Researcher: The target is a DUF2147 domain-containing protein from Flavobacteriaceae.

Target sequence: MKQLLLTFLCLITLISCAQNNDEIVGTWTVKNQYYEAEYEVVEYKGKFFGKIHYYNDGKNEYKGNNEKKDYFLTDVEKKGKKYINGKMYLPGGSYYEVIFTLKNKDKLEALMTVEGQPYKETWKRKKKK

Starting binder: NLEDLTEEELLELIRKDPSAASEFARYPFILLAIYFIERRIARLRRELAEGGGDAAAIEAEIAALEAELERYYEEYKRLQEEQ

All structures and binding effects here come from computation rather than measurement.

What does E8K do to the binder?

Modeller: It is a poorer predicted binder, so the parent sequence stays. Binder Glu8, in helix 1, rests against target Tyr44, and with lysine there no reliable pose emerges. The reversed charge may be unwelcome near target Lys45.

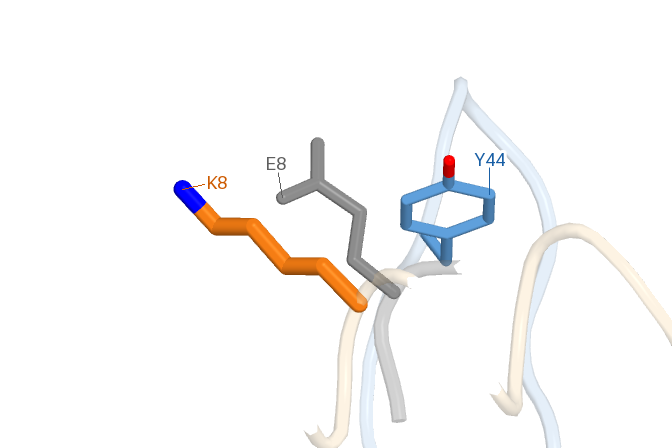
E8K beside target Tyr44, with the old side chain gray, the new one orange and target residues blue. Only one of the repeated predictions is pictured each time, with dashes for its possible hydrogen bonds; some don't hold up in repeat predictions, and the text doesn't count them.

Researcher: What about I14L with L31H?

Modeller: The modelled interface improves, and this mutant becomes the parent sequence. In helix 1, Leu14 keeps target Phe49 and exchanges Thr74 for Tyr71. In helix 3, Leu31 lies against target Tyr55, Asn60 and Tyr62, with a backbone hydrogen bond to Tyr55. His31 also hydrogen-bonds to Tyr55 but packs against it and Tyr35. A polar ring may suit these tyrosines, though the pose also shifts and neither mutation can take sole credit.

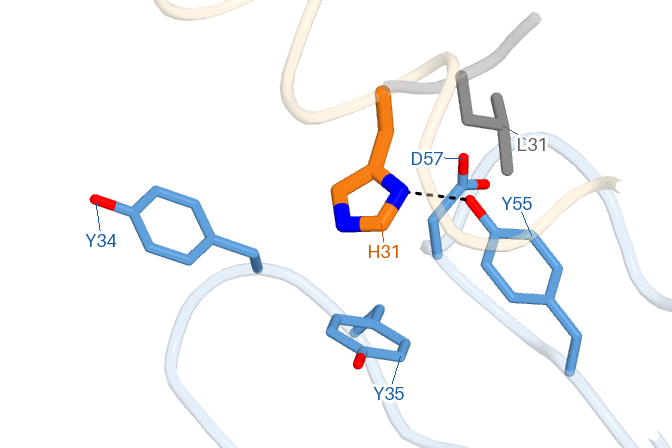
L31H with target Tyr34, Tyr35, Tyr55 and Asp57, the old binder overlaid on the new pose.

Researcher: And R26N with L32Y?

Modeller: Predicted binding is about the same, so neither is kept. In the binder's loop, Arg26 hydrogen-bonds to the backbone of target Lys69, whereas Asn26 only grazes Tyr71. In helix 3, position 32 leaves target Tyr119, and its new tyrosine meets Met88, Tyr96 and Met112 and hydrogen-bonds to Tyr39. Gains and losses may cancel.

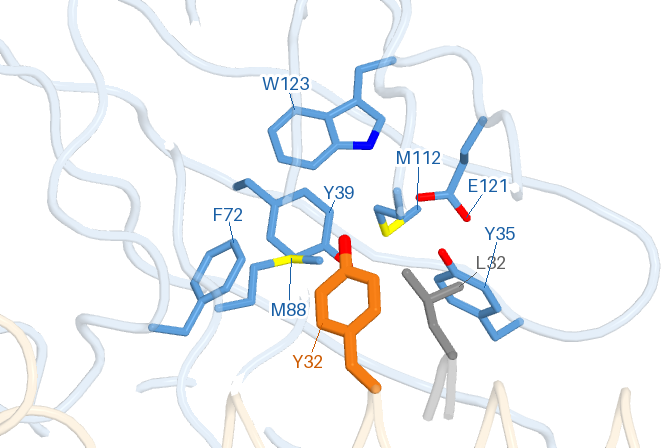
L32Y with target Tyr39, Met88, Met112 and neighbours, the old binder overlaid on the new pose.

Researcher: How does E3R with L11I fare?

Modeller: The modelled interface is no better or worse, and the parent sequence stands. Near the binder's N-terminus, Arg3 loses glutamate's salt bridge to target Lys69. Ile11 misses target Val42 but retains Tyr44, Phe49 and Tyr71, so either aliphatic side chain seems to suit this aromatic patch.

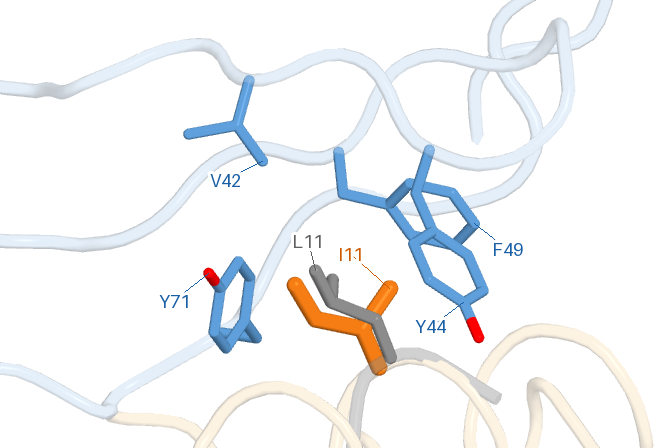
L11I among target Val42, Tyr44, Phe49 and Tyr71.

Researcher: What happens with A25E and F36K?

Modeller: This mutant is predicted to bind far worse and is dropped. Binder Ala25 has no stable target contact, while Phe36, in helix 3, lies against target Val114, Glu115, Gln117 and Tyr119. The mutant has no dependable pose. Replacing that ring with a charge could be costly, but the loop's new glutamate might also be responsible.

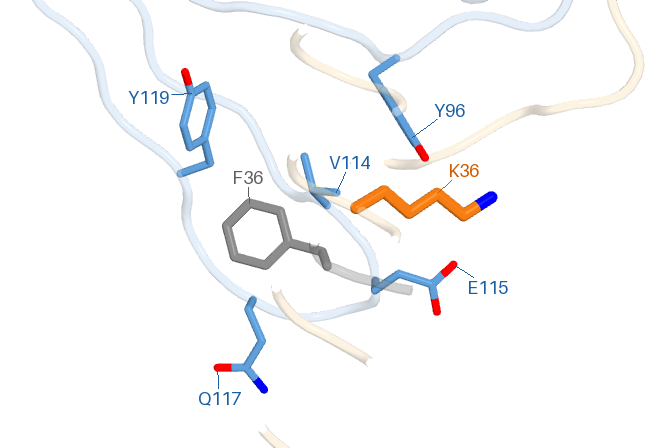
F36K near target Tyr96, Val114, Glu115, Gln117 and Tyr119.

Researcher: And L14I with F29A?

Modeller: Expected affinity hardly changes, so the parent sequence remains. Ile14 regains target Thr74 while holding Phe49 and Tyr71. The binder's loop residue Phe29 touches target Phe72, Met88, Tyr96 and Met112, and alanine reaches only Met88. The contacts don't explain why losing so much packing is tolerated.

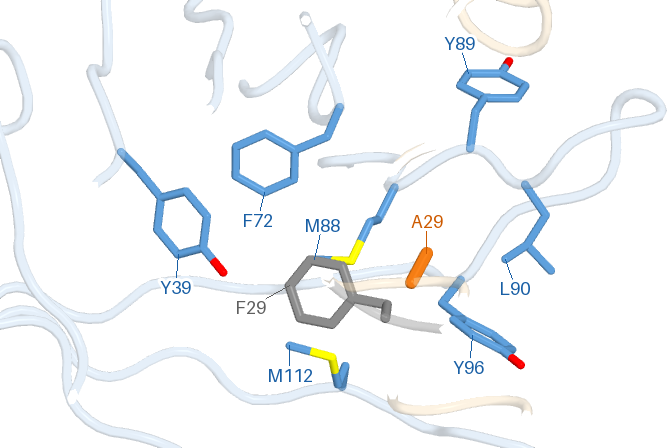
F29A facing target Phe72, Met88, Tyr96 and Met112.

Researcher: What do A33L and I37Y do in helix 3?

Modeller: Predicted binding stays level, and neither is carried forward. Leu33, like alanine, only brushes target Tyr96 and Val114. Ile37 packs against target Glu115, which Tyr37 scarcely reaches. The extra bulk apparently finds little to grip.

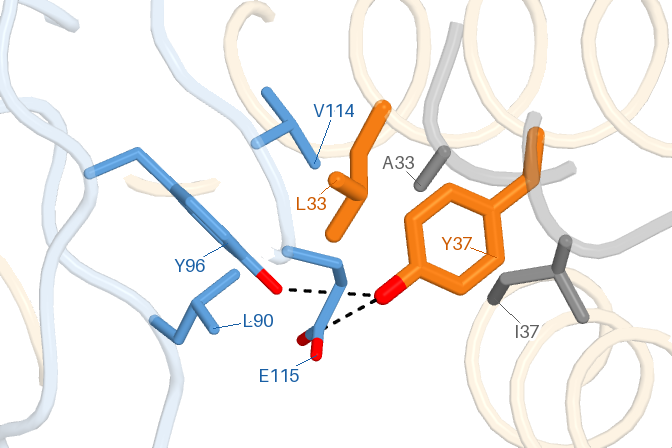
A33L and I37Y near target Leu90, Tyr96, Val114 and Glu115.

Researcher: How about H31P with E82K?

Modeller: It is a comparable predicted binder and is not adopted. Pro31 gives up histidine's packing on target Tyr35 and hydrogen bond to Tyr55, just skimming Tyr55 and Asp57. Position 82, in helix 4, makes no lasting target contact either way. The histidine's interactions therefore seem dispensable.

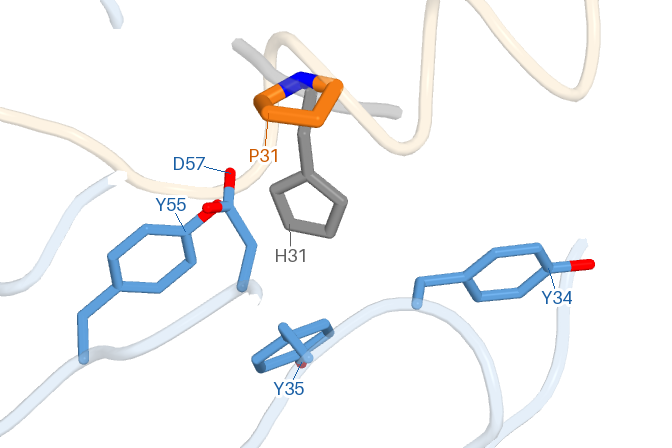
H31P beside target Tyr34, Tyr35, Tyr55 and Asp57.

Researcher: What does S22D do?

Modeller: It is expected to reduce affinity sharply, so serine stays. Binder Ser22, in helix 2, sits against target Gly93, and aspartate leaves the pose uncertain. Other mutants lose that contact harmlessly, so the likelier problem is a larger, charged group close to the target's backbone.

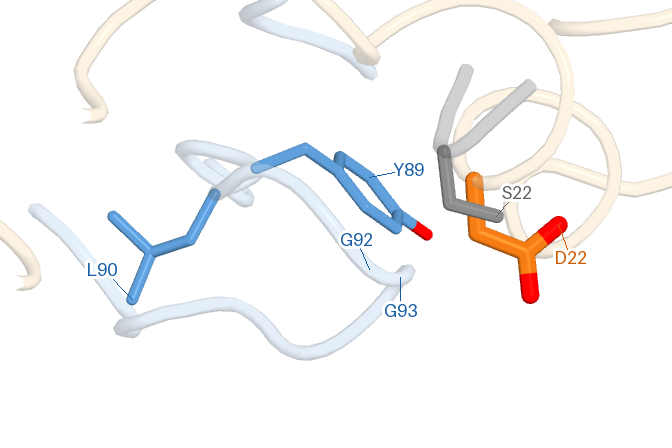
S22D beside target Tyr89, Leu90, Gly92 and Gly93.

Researcher: And I30L?

Modeller: This is a better predicted binder and becomes the parent sequence. Both side chains, at the start of helix 3, pack against target Pro91. Elsewhere, binder Gln83 gains a hydrogen bond to the backbone of target Glu61, and Ser22 leaves Gly93. Leucine may sit better in the helix, but the contacts offer no clear explanation.

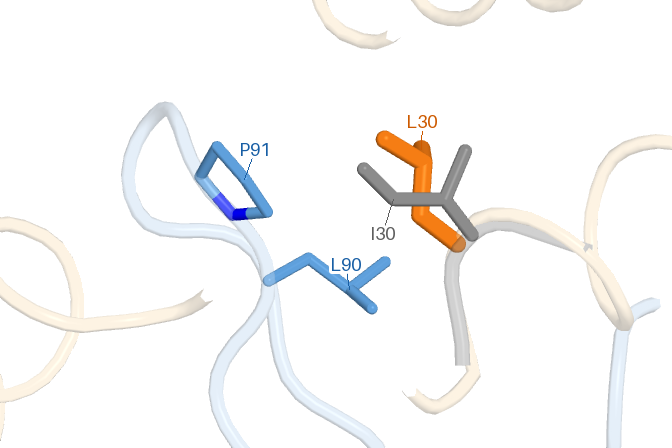
I30L next to target Leu90 and Pro91.

Researcher: What about Y35K with E68R?

Modeller: The modelled interface improves greatly, and both mutations enter the parent sequence. Binder Lys35 packs against target Tyr34, as the tyrosine does. In helix 4, Glu68 lies near the like-charged target Glu115, whereas Arg68 forms a salt bridge with it. Turning repulsion into attraction is the plausible cause, though the mutations are not tested separately. Binder Ser22 also gains a hydrogen bond to the backbone of target Gly93.

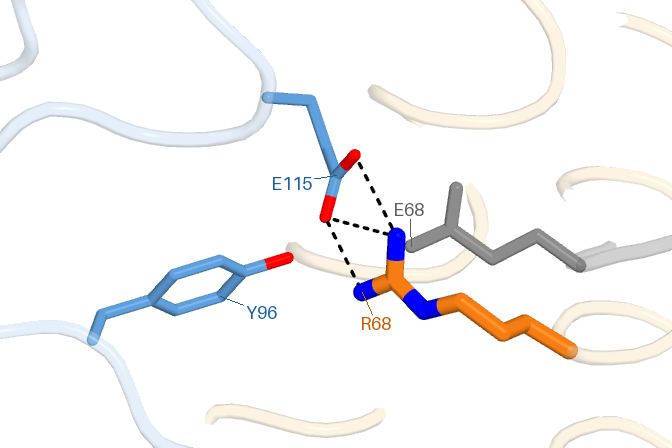
E68R with target Tyr96 and Glu115.

Researcher: How does E3A with L32E compare?

Modeller: It is a much poorer predicted binder and is set aside. Ala3 loses the salt bridge to target Lys69. Binder Leu32 now nestles among target Tyr34, Val114 and Tyr119, and glutamate keeps only Tyr119. Since losing the bridge is tolerated in the E3R mutant, a charge in this hydrophobic site is the stronger suspect.

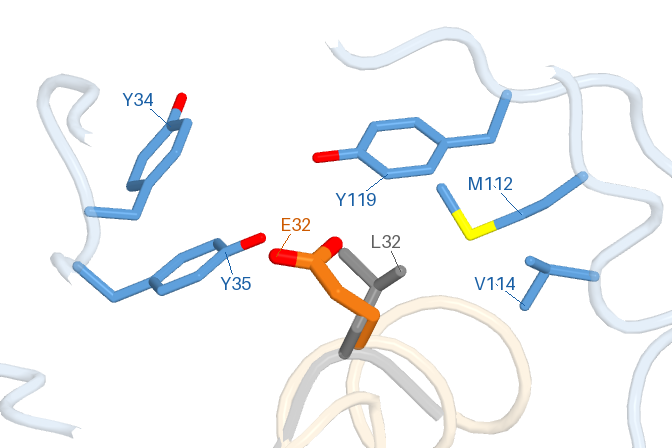
L32E among target Tyr34, Tyr35, Met112, Val114 and Tyr119.

Researcher: And P28I in the loop?

Modeller: The modelled interface deteriorates, so proline stays. Binder Pro28 fits against target Tyr39, Ile52, Tyr55 and Phe72. Isoleucine touches only Tyr35 and Tyr55, and the pose shifts. Proline's compact, rigid ring probably both fits these aromatics and shapes the loop.

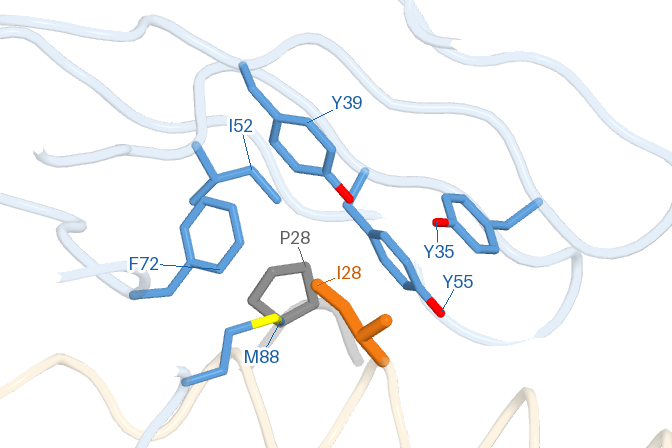
P28I with target Tyr35, Tyr39, Ile52, Tyr55 and Phe72.

Researcher: What does L10W do?

Modeller: Predicted binding is essentially unchanged, and leucine is retained. Binder Leu10, in helix 1, contacts target Lys68 and Tyr71. Tryptophan adds Lys69 and a hydrogen bond to the Lys68 backbone, while binder Ser19 loses target Tyr89. There seems to be room for a large ring, but no net reward.

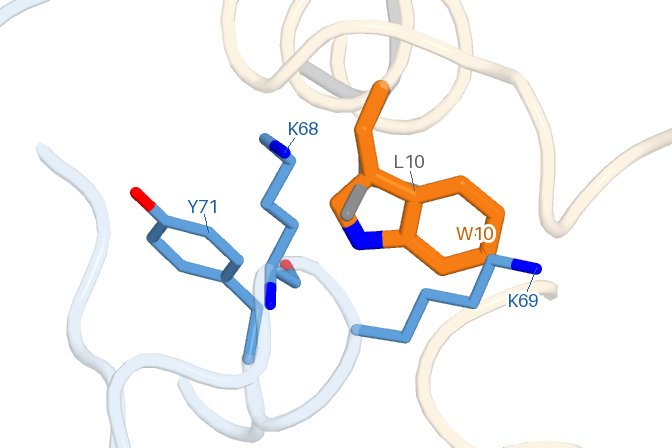
L10W beside target Lys68, Lys69 and Tyr71.

Researcher: And L32G?

Modeller: It is predicted to bind far worse and is discarded. Glycine loses all of leucine's packing on target Tyr34, Val114 and Tyr119, and may also loosen helix 3. Together with the glutamate and tyrosine mutants, this suggests that position 32 needs a sizeable, largely hydrophobic side chain.

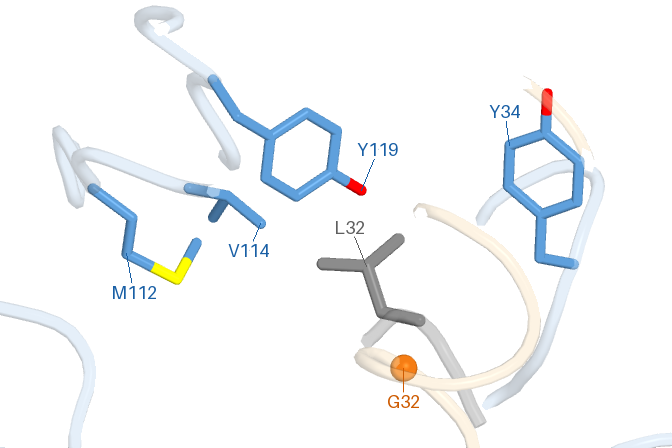
L32G facing target Tyr34, Met112, Val114 and Tyr119.

Researcher: What about A21S with F29M?

Modeller: Expected affinity is similar, so the parent sequence holds. In helix 2, Ser21 keeps alanine's contact with target Tyr89 and adds a hydrogen bond to the Tyr71 backbone, while Ser22 loses its bond to target Gly93. Met29 retains target Met88 and Met112, swapping Phe72 and Glu121 for Tyr35 and Tyr96. As with alanine, the site seems not to require a ring.

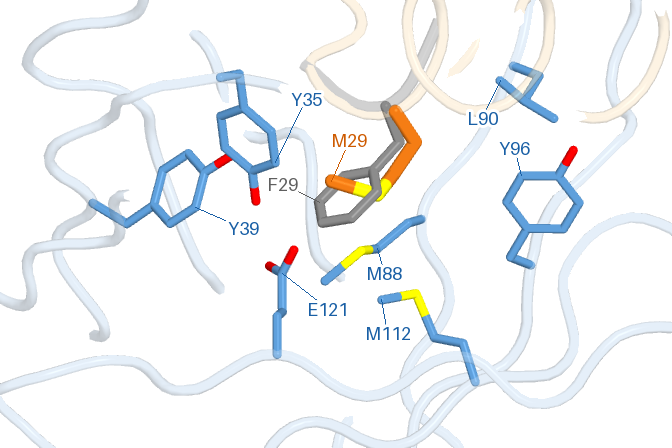
F29M among target Tyr35, Met88, Tyr96, Met112 and Glu121.

Researcher: Which design is best overall?

Modeller: The one carrying I14L, I30L, L31H, Y35K and E68R. It is predicted to bind far better than the starting binder, with a confidently modelled interface.

Final binder: NLEDLTEEELLELLRKDPSAASEFARYPFLHLAIKFIERRIARLRRELAEGGGDAAAIEAEIAALEARLERYYEEYKRLQEEQ

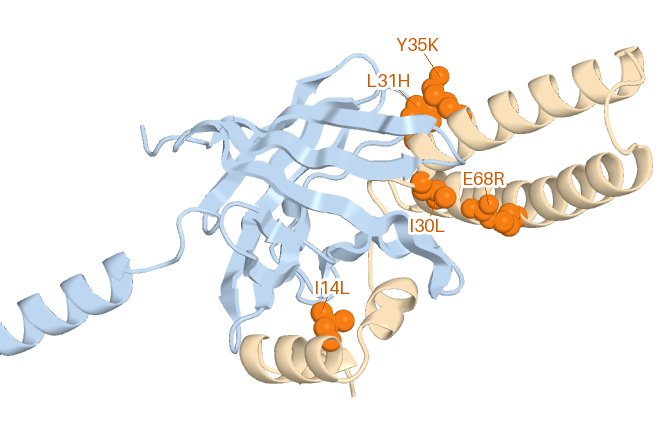
The whole final complex, with the target pale blue, the binder pale orange and side chains that differ from the start as orange spheres.

Researcher: So what does this target want from a binder?

Modeller: The predictions favor hydrophobic packing on its aromatic-rich strands, with complementary charges alongside. In helix 1, that means aliphatic residues at 11 and 14 against target Phe49 and Tyr71, and glutamate at 8 by Tyr44. Binder Glu7 and Glu12 pair with target Lys51 and Lys45, though neither is varied.

Further along, they favor a small, neutral serine at 22 by target Gly93, proline at 28 against Tyr39 and Phe72, and leucine at 30 on Pro91. Position 32 wants hydrophobic bulk, as 36 probably does, around target Val114 and Tyr119. Target Glu115 appears to prefer positive partners, supplied by binder Arg40 and Arg68.

The predictions argue against lysine at 8, aspartate at 22, isoleucine at 28 and glycine at 32, and less certainly against glutamate at 32 or the pairing of Glu25 with Lys36. Positions 10, 29, 33 and 37 look tolerant, and larger side chains at 10, 33 and 37 bring no predicted gain.